# Substitutions in a minibinder against a Glycomyces dehydratase

Our target was a putative pterin-4-alpha-carbinolamine dehydratase from Glycomyces. The site lay mainly along two helices rich in alanine and leucine, bordered by a loop and the end of the chain. Every structure and outcome here was computed, and none came from a binding experiment.

Target sequence: MSDQPLTEAEIELALSELPGWSHVDDRLERTWSFGGHLQALAAATAIGLLNEQRNHHSDLAVNYDKLTVATTTHSAGHKVSAKDIDLATAVSLLLD

Starting minibinder, 67 residues: QNFEVLNSLSKEMQEVLKEFVSLKDLYKKVRGHDEEDAAIVLRAKELLIIMEDDGIDVKEAVKQYRQ

Backbone model:
């Protein structure tokens, strides 16, 4: 089932295809830098709308010109699942 | 070379994919140096959602488009 937590080996394999993403504290995390606050905020808004459409949400932190995206699956016991890999992939498709 | 995903797209979805890739290339080029790059990323997000709602494997479609 897609909500099952992934093994460390599975996460490492997925991360080899997701440059910039890290597995930290049972979450996938990545930070992007932008030219200014407006651009970071616009990216956060776009990701928020994407996450709503996917019915899988992430933590979004805007710090002036930076956006940090962090995702984990609560129904997997707050562990990384395939849903987090899929979300990380979509975010990277949008912002990279 | 594999074109299975790309060739399976309707003509409409091929045009959406083409625009999405063009916007991503533009965004990458101007990121942080253009007041309109917020609009670019929001439009790209709309196109990504359209393709996902159609069941498209967008990562693979982009990969095949760029081959």
């Amino acid at each position: 089932m897609s909500d099952q937590p992934l093994t460390e080996a599975e996460i490492e394999l997925a991360l080899s295809e997701l440059p910039g993403w890290s597995h930290v504290d049972d979450r996938l995390e990545r930070t992007w830098s932008f030219g200014g606050h407006l651009q970071a905020l616009a990216a956060a808004t776009a990701i928020g709308l994407l996450n709503e459409q996917r019915n899988h949400h992430s933590d979004l932190a805007v710090n002036y010109d930076k956006l940090t995206v962090a995702t984990t699956t609560h129904s997997a016991g707050h562990k990384v699942s395939a849903k987090d890999i899929d979300l990380a992939t979509a975010v990277s498709l949008l912002l990279d | 070379q594999n074109f299975e995903v790309l060739n399976s797209l309707s003509k409409e979805m091929q045009e959406v994919l083409k625009e999405f890739v063009s916007l991503k290339d533009l965004y990458k080029k101007v990121r942080g140096h253009d007041e309109e790059d917020a609009a670019i990323v929001l439009r790209a997000k709309e196109l990504l959602i359209i393709m996902e709602d159609d069941g498209i494997d967008v990562k693979e479609a982009v990969k095949q488009y760029r081959q």

At the start, the binder's third helix laid V41, L42, K45, L48 and I49 across the target's hydrophobic surface. Its second helix reached the target's C-terminal end, and its fourth rested on target T89 and L93. Each design was compared with the current lead, initially this starting sequence.

## K to E at position 24

Changing K to E at position 24 gave a poorer predicted binder. From the second helix, lysine had hydrogen bonded to the backbone of target L93 and D96 and rested against L93 and L94. Glutamate cannot donate those bonds, which may have mattered in this background, but the variant could not be placed reliably.

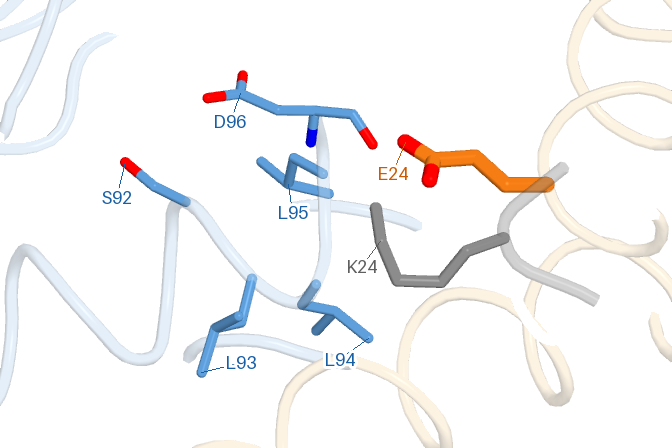
K to E at position 24, overlaid on the earlier pose near target L93 and D96, with the old side chain gray, the new one orange and target residues blue. Only one of the repeated predictions is pictured each time, with dashes for its possible hydrogen bonds; the description keeps to bonds found in a majority of the models.

## M to F at position 51 and D to E at position 54

The next design paired M to F at position 51 with D to E at position 54, and it ranked worse. Neither original residue, both in the third helix, had touched the target consistently, and the variant's placement was uncertain. The contacts left this loss unexplained.

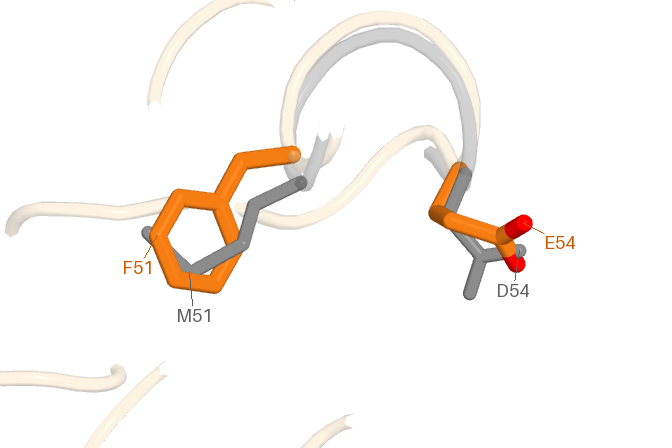
M to F at position 51 and D to E at position 54, overlaid on the earlier pose, with no target residue close enough to draw.

## D to A at position 37

With D to A at position 37, predicted affinity held about level. Both side chains leaned from the third helix onto target Q39. Elsewhere, gains such as binder F20 meeting target L93 came alongside losses such as binder Y27 leaving target L95. The starting sequence remained the current lead.

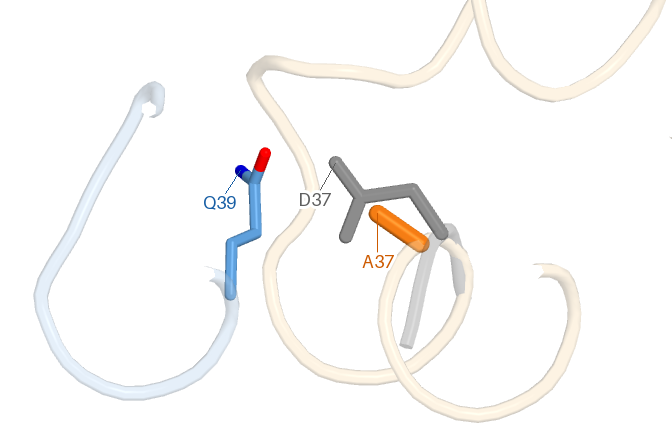
D to A at position 37, beside target Q39.

## D to H at position 53

Substituting D to H at position 53 was predicted to weaken binding. This third-helix aspartate had hydrogen bonded to target Q53. A bulkier ring may have suited that polar contact less well, although no dependable pose was available to show it.

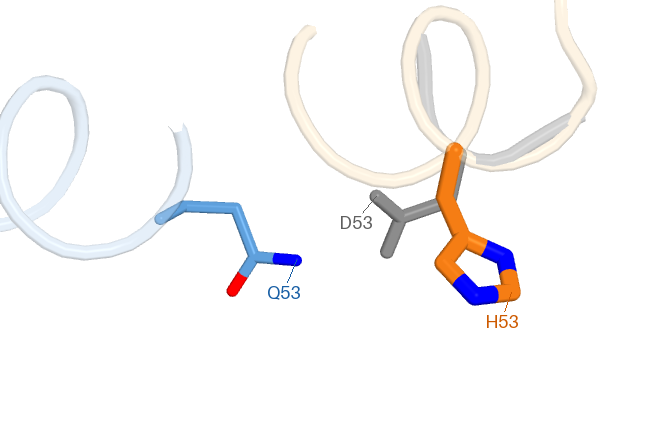
D to H at position 53, overlaid on the earlier pose beside target Q53.

## R to W at position 31

Predicted affinity fell with R to W at position 31. From a binder loop, arginine had lain against target F34 and hydrogen bonded to the backbone of target L95. The variant's position on the target was unclear; perhaps a broad, rigid ring was harder to accommodate than a flexible chain.

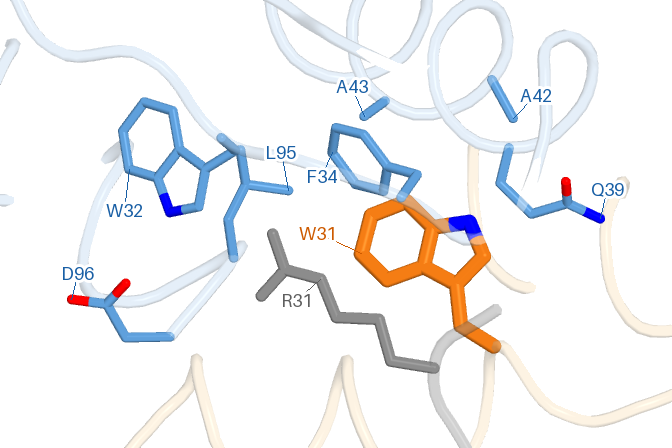
R to W at position 31, overlaid on the earlier pose near target F34, Q39 and L95.

## L to V at position 48

The design carrying L to V at position 48 ranked worse. Leucine had extended from the third helix to target L50. Valine is shorter and less comfortable in a helix, and either property could have contributed, but its contacts could not be assigned with confidence.

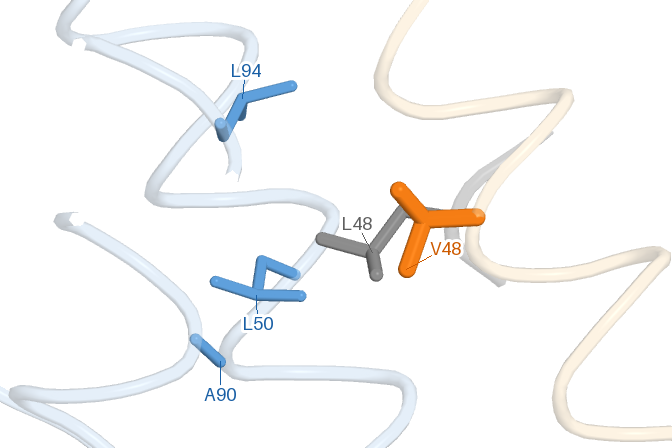
L to V at position 48, with target L50, A90 and L94.

## V to I at position 41 and A to M at position 44

Together, V to I at position 41 and A to M at position 44 were predicted to strengthen binding, and this design became the current lead. Valine had sat against target A42 and L94, whereas isoleucine lightly brushed a wider patch that included F34, Q39 and A43. Methionine, like the alanine before it, only grazed target L94. Binder K45 also gained contact with target L50, while binder Y27 loosened from target L95.

Larger nonpolar side chains on the third helix plausibly filled the interface better, but neither substitution was tested alone.

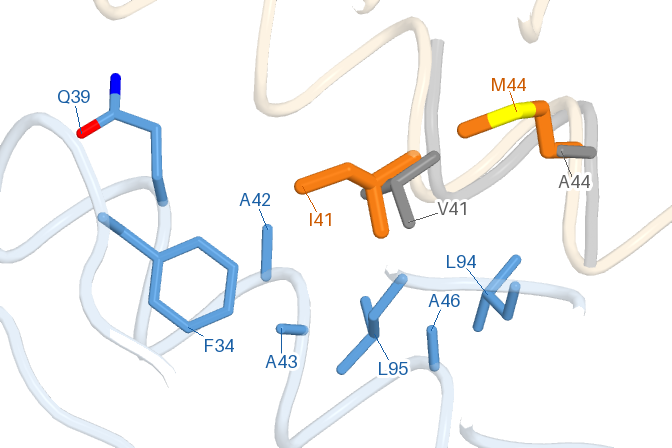
V to I at position 41 and A to M at position 44, among target F34, Q39, A42, A43 and L94.

## Y to R at position 27

With Y to R at position 27, the design ranked far better and took over as the current lead. In the second helix, tyrosine had only skimmed target F34 and L95. Arginine hydrogen bonded to the L95 backbone, and binder L42 gained contact with target A42, although hydrogen bonds to target L94 and Q39 were lost elsewhere.

The end of a helix exposes carbonyl oxygens, so a long, positively charged donor probably suited this part of the target.

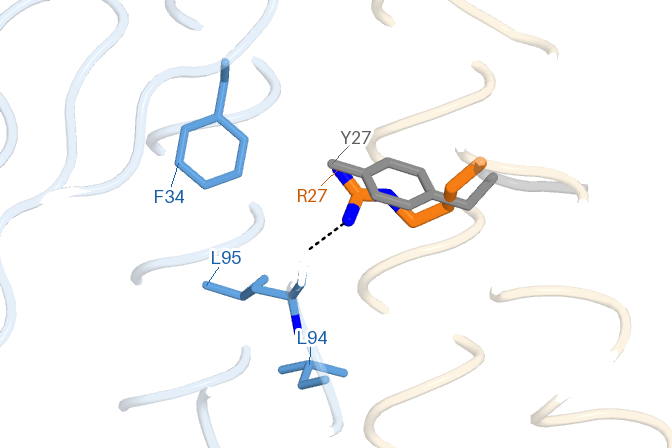
Y to R at position 27, near target F34, L94 and L95.

## L to G at position 42

Changing L to G at position 42 was predicted to destabilize the complex. Leucine had covered target A42, T45 and A46, while glycine made no lasting contact. The substitution likely left that hydrophobic patch uncovered, and it may also have loosened the binder's third helix.

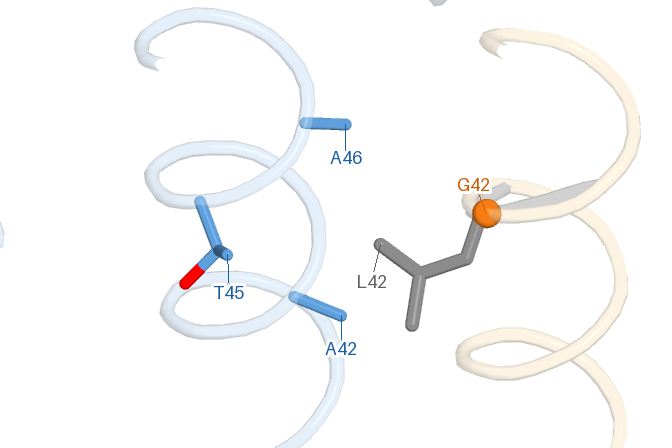
L to G at position 42, opposite target A42, T45 and A46.

## K to I at position 24

Predicted affinity fell sharply with K to I at position 24. Lysine's hydrogen bonds to the backbone of target L93 and D96 disappeared, and isoleucine found no consistent partner. A branched, nonpolar side chain may have been a poor neighbor for this polar chain end.

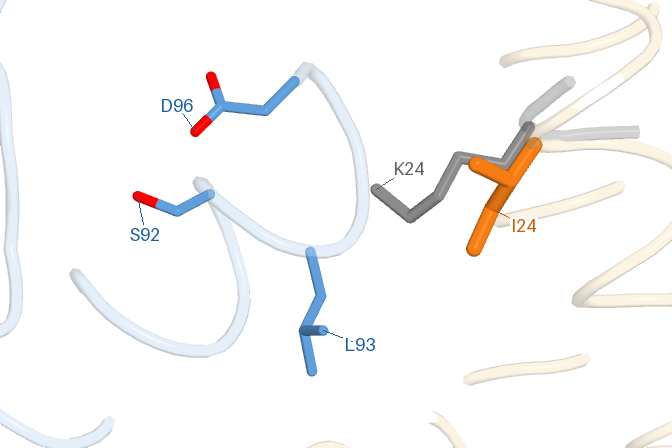
K to I at position 24, near target S92, L93 and D96.

## D to A at position 37 in a new background

Applied to the current lead, D to A at position 37 gave a better predicted binder and was carried forward. Alanine kept the contact with target Q39, so the visible changes lay elsewhere. Binder R27 settled against target L95, and binder R31 gained hydrogen bonds to the backbone of target S33 and F34. Binder F20 and D34 lost packing against target L93 and Q39, respectively.

This same substitution had been neutral in the starting sequence. With R27 now present, removing a negative charge may have freed the arginines to engage the target, though the backgrounds also differed at positions 41 and 44.

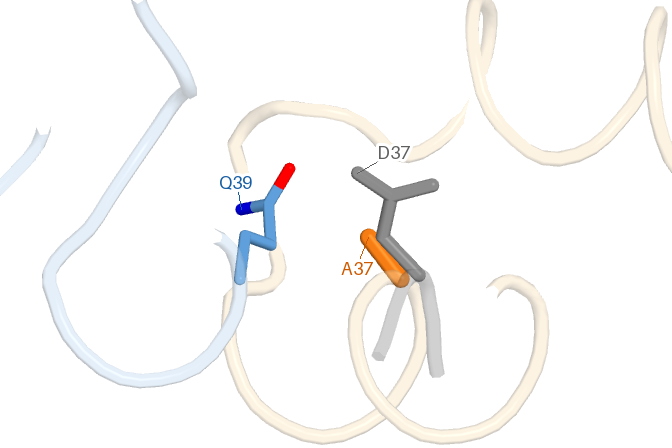
D to A at position 37 in the later background, beside target Q39.

## D to S at position 34

The ranking hardly moved with D to S at position 34, and the current lead stayed. At the start of the third helix, aspartate had touched target G36 and L38 and hydrogen bonded to Q39 and the backbone from H37 to Q39. Serine made only glancing contacts, and some packing elsewhere was lost. The contacts did not explain why this cost so little.

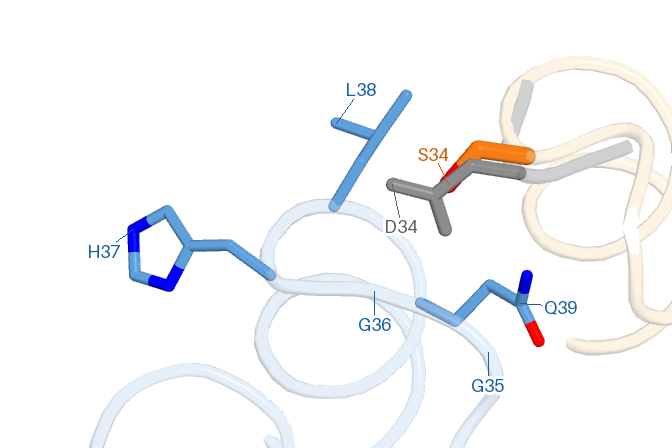
D to S at position 34, alongside target G35 through Q39.

## H to Y at position 33

Exchanging H to Y at position 33 left predicted binding essentially unchanged, and the substitution was not kept. Both rings made only faint contact with target Q39, suggesting that this loop position contributed little to the interface.

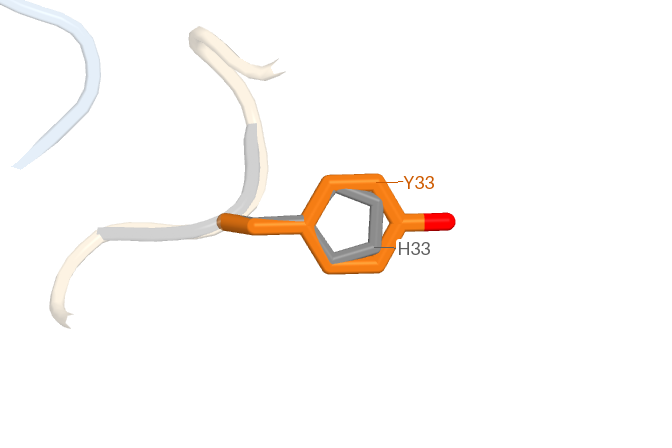
H to Y at position 33, with no target residue near enough to draw.

## K to E at position 24 in a new background

This time, K to E at position 24 ranked about level with the current lead, which stayed in place. Glutamate lost lysine's backbone hydrogen bonds and merely brushed target L93 and D96. However, binder R27 gained bonds to the backbone of target L94 and D96.

That arginine, absent when glutamate first ranked worse, may have compensated. Yet isoleucine had ranked far worse even with R27 present, so position 24 still seemed to favor a polar residue.

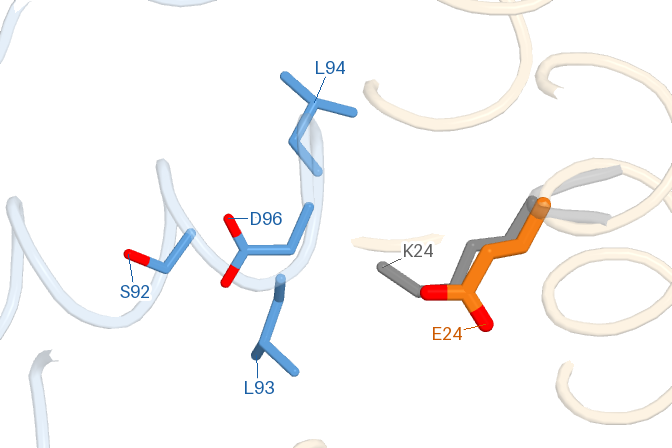
K to E at position 24 in the later background, near target L93, L94 and D96.

## K to L at position 59

A comparable predicted binder came from K to L at position 59, which was not retained. From the fourth helix, lysine had hydrogen bonded to the backbone of target E17 and lain against T89 and L93. Leucine scarcely reached the latter two, but binder F20 and V62 picked up contact with target L93, possibly offsetting the loss.

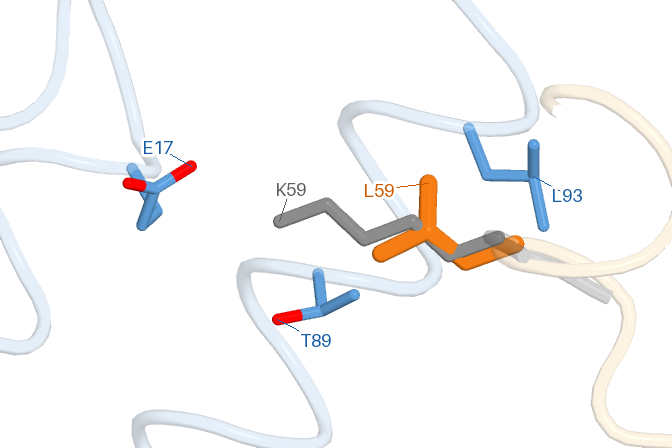
K to L at position 59, with target E17, T89 and L93.

## R to L at position 31

Predicted affinity stayed about the same with R to L at position 31, leaving the current lead in place. Leucine gave up arginine's bonds to the backbone of target S33 and F34 and its packing against F34 and G35. The hydrogen bond from the binder's own backbone to target Q39 survived, which may explain the tolerance.

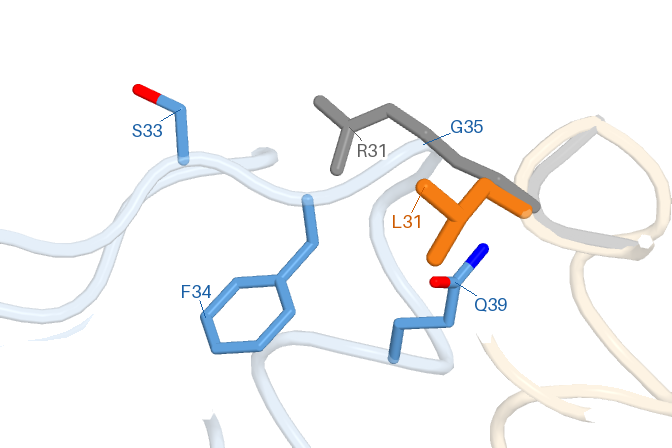
R to L at position 31, near target S33, F34, G35 and Q39.

## R to Q at position 31

The design with R to Q at position 31 ranked much like the current lead and did not replace it. Again the backbone bond to target Q39 persisted while arginine's other contacts vanished. Its charge therefore seemed dispensable here. Tryptophan's poorer result might have reflected bulk, though it was tested in a different background.

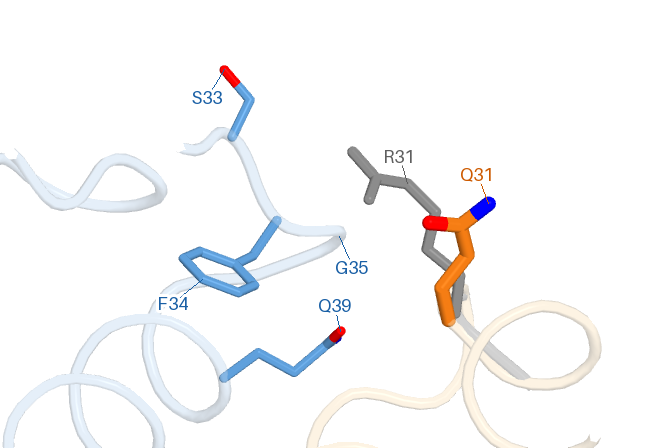
R to Q at position 31, near target S33, F34, G35 and Q39.

## The final design and the target's preferences

The best design combined Y to R at position 27, D to A at position 37, V to I at position 41 and A to M at position 44. It ranked far better than the start, with a confidently predicted interface.

Final sequence: QNFEVLNSLSKEMQEVLKEFVSLKDLRKKVRGHDEEAAAIILRMKELLIIMEDDGIDVKEAVKQYRQ

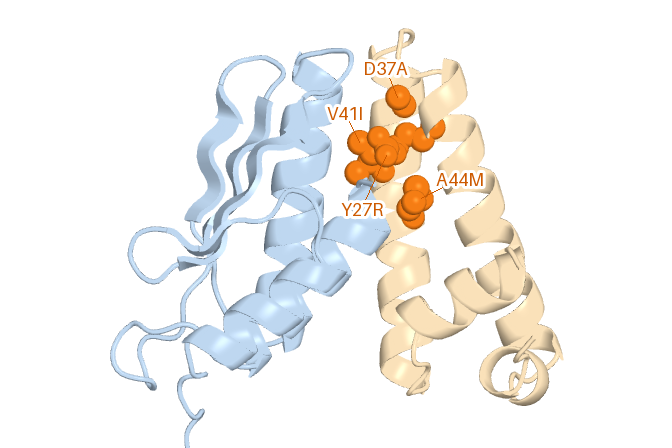
The whole final complex, with the target pale blue, the binder pale orange and side chains that differ from the start as orange spheres.

So what did this target want? The predictions favored substantial nonpolar side chains along the binder's third helix: I41 and M44, tested as a pair, against target F34, A42, A43 and L94, with L42 over target A42 and T45 and L48 on target L50. Around that core they favored polar partners, above all binder R27 donating a hydrogen bond to the target's C-terminal backbone, along with a polar residue at position 24 and D53 facing target Q53. Small, uncharged A37 helped once the other substitutions were present. Binder K45, I49 and V58 added packing, and E52 formed a salt bridge with target R54, but these were never varied.

Binder positions 31, 33, 34 and 59 tolerated the substitutions tried in the final background, even where contacts were lost. The predictions argued against shrinking the leucines at 42 and 48, and against isoleucine at 24, glutamate at 24 in the starting background, tryptophan at 31, histidine at 53, and phenylalanine at 51 paired with glutamate at 54.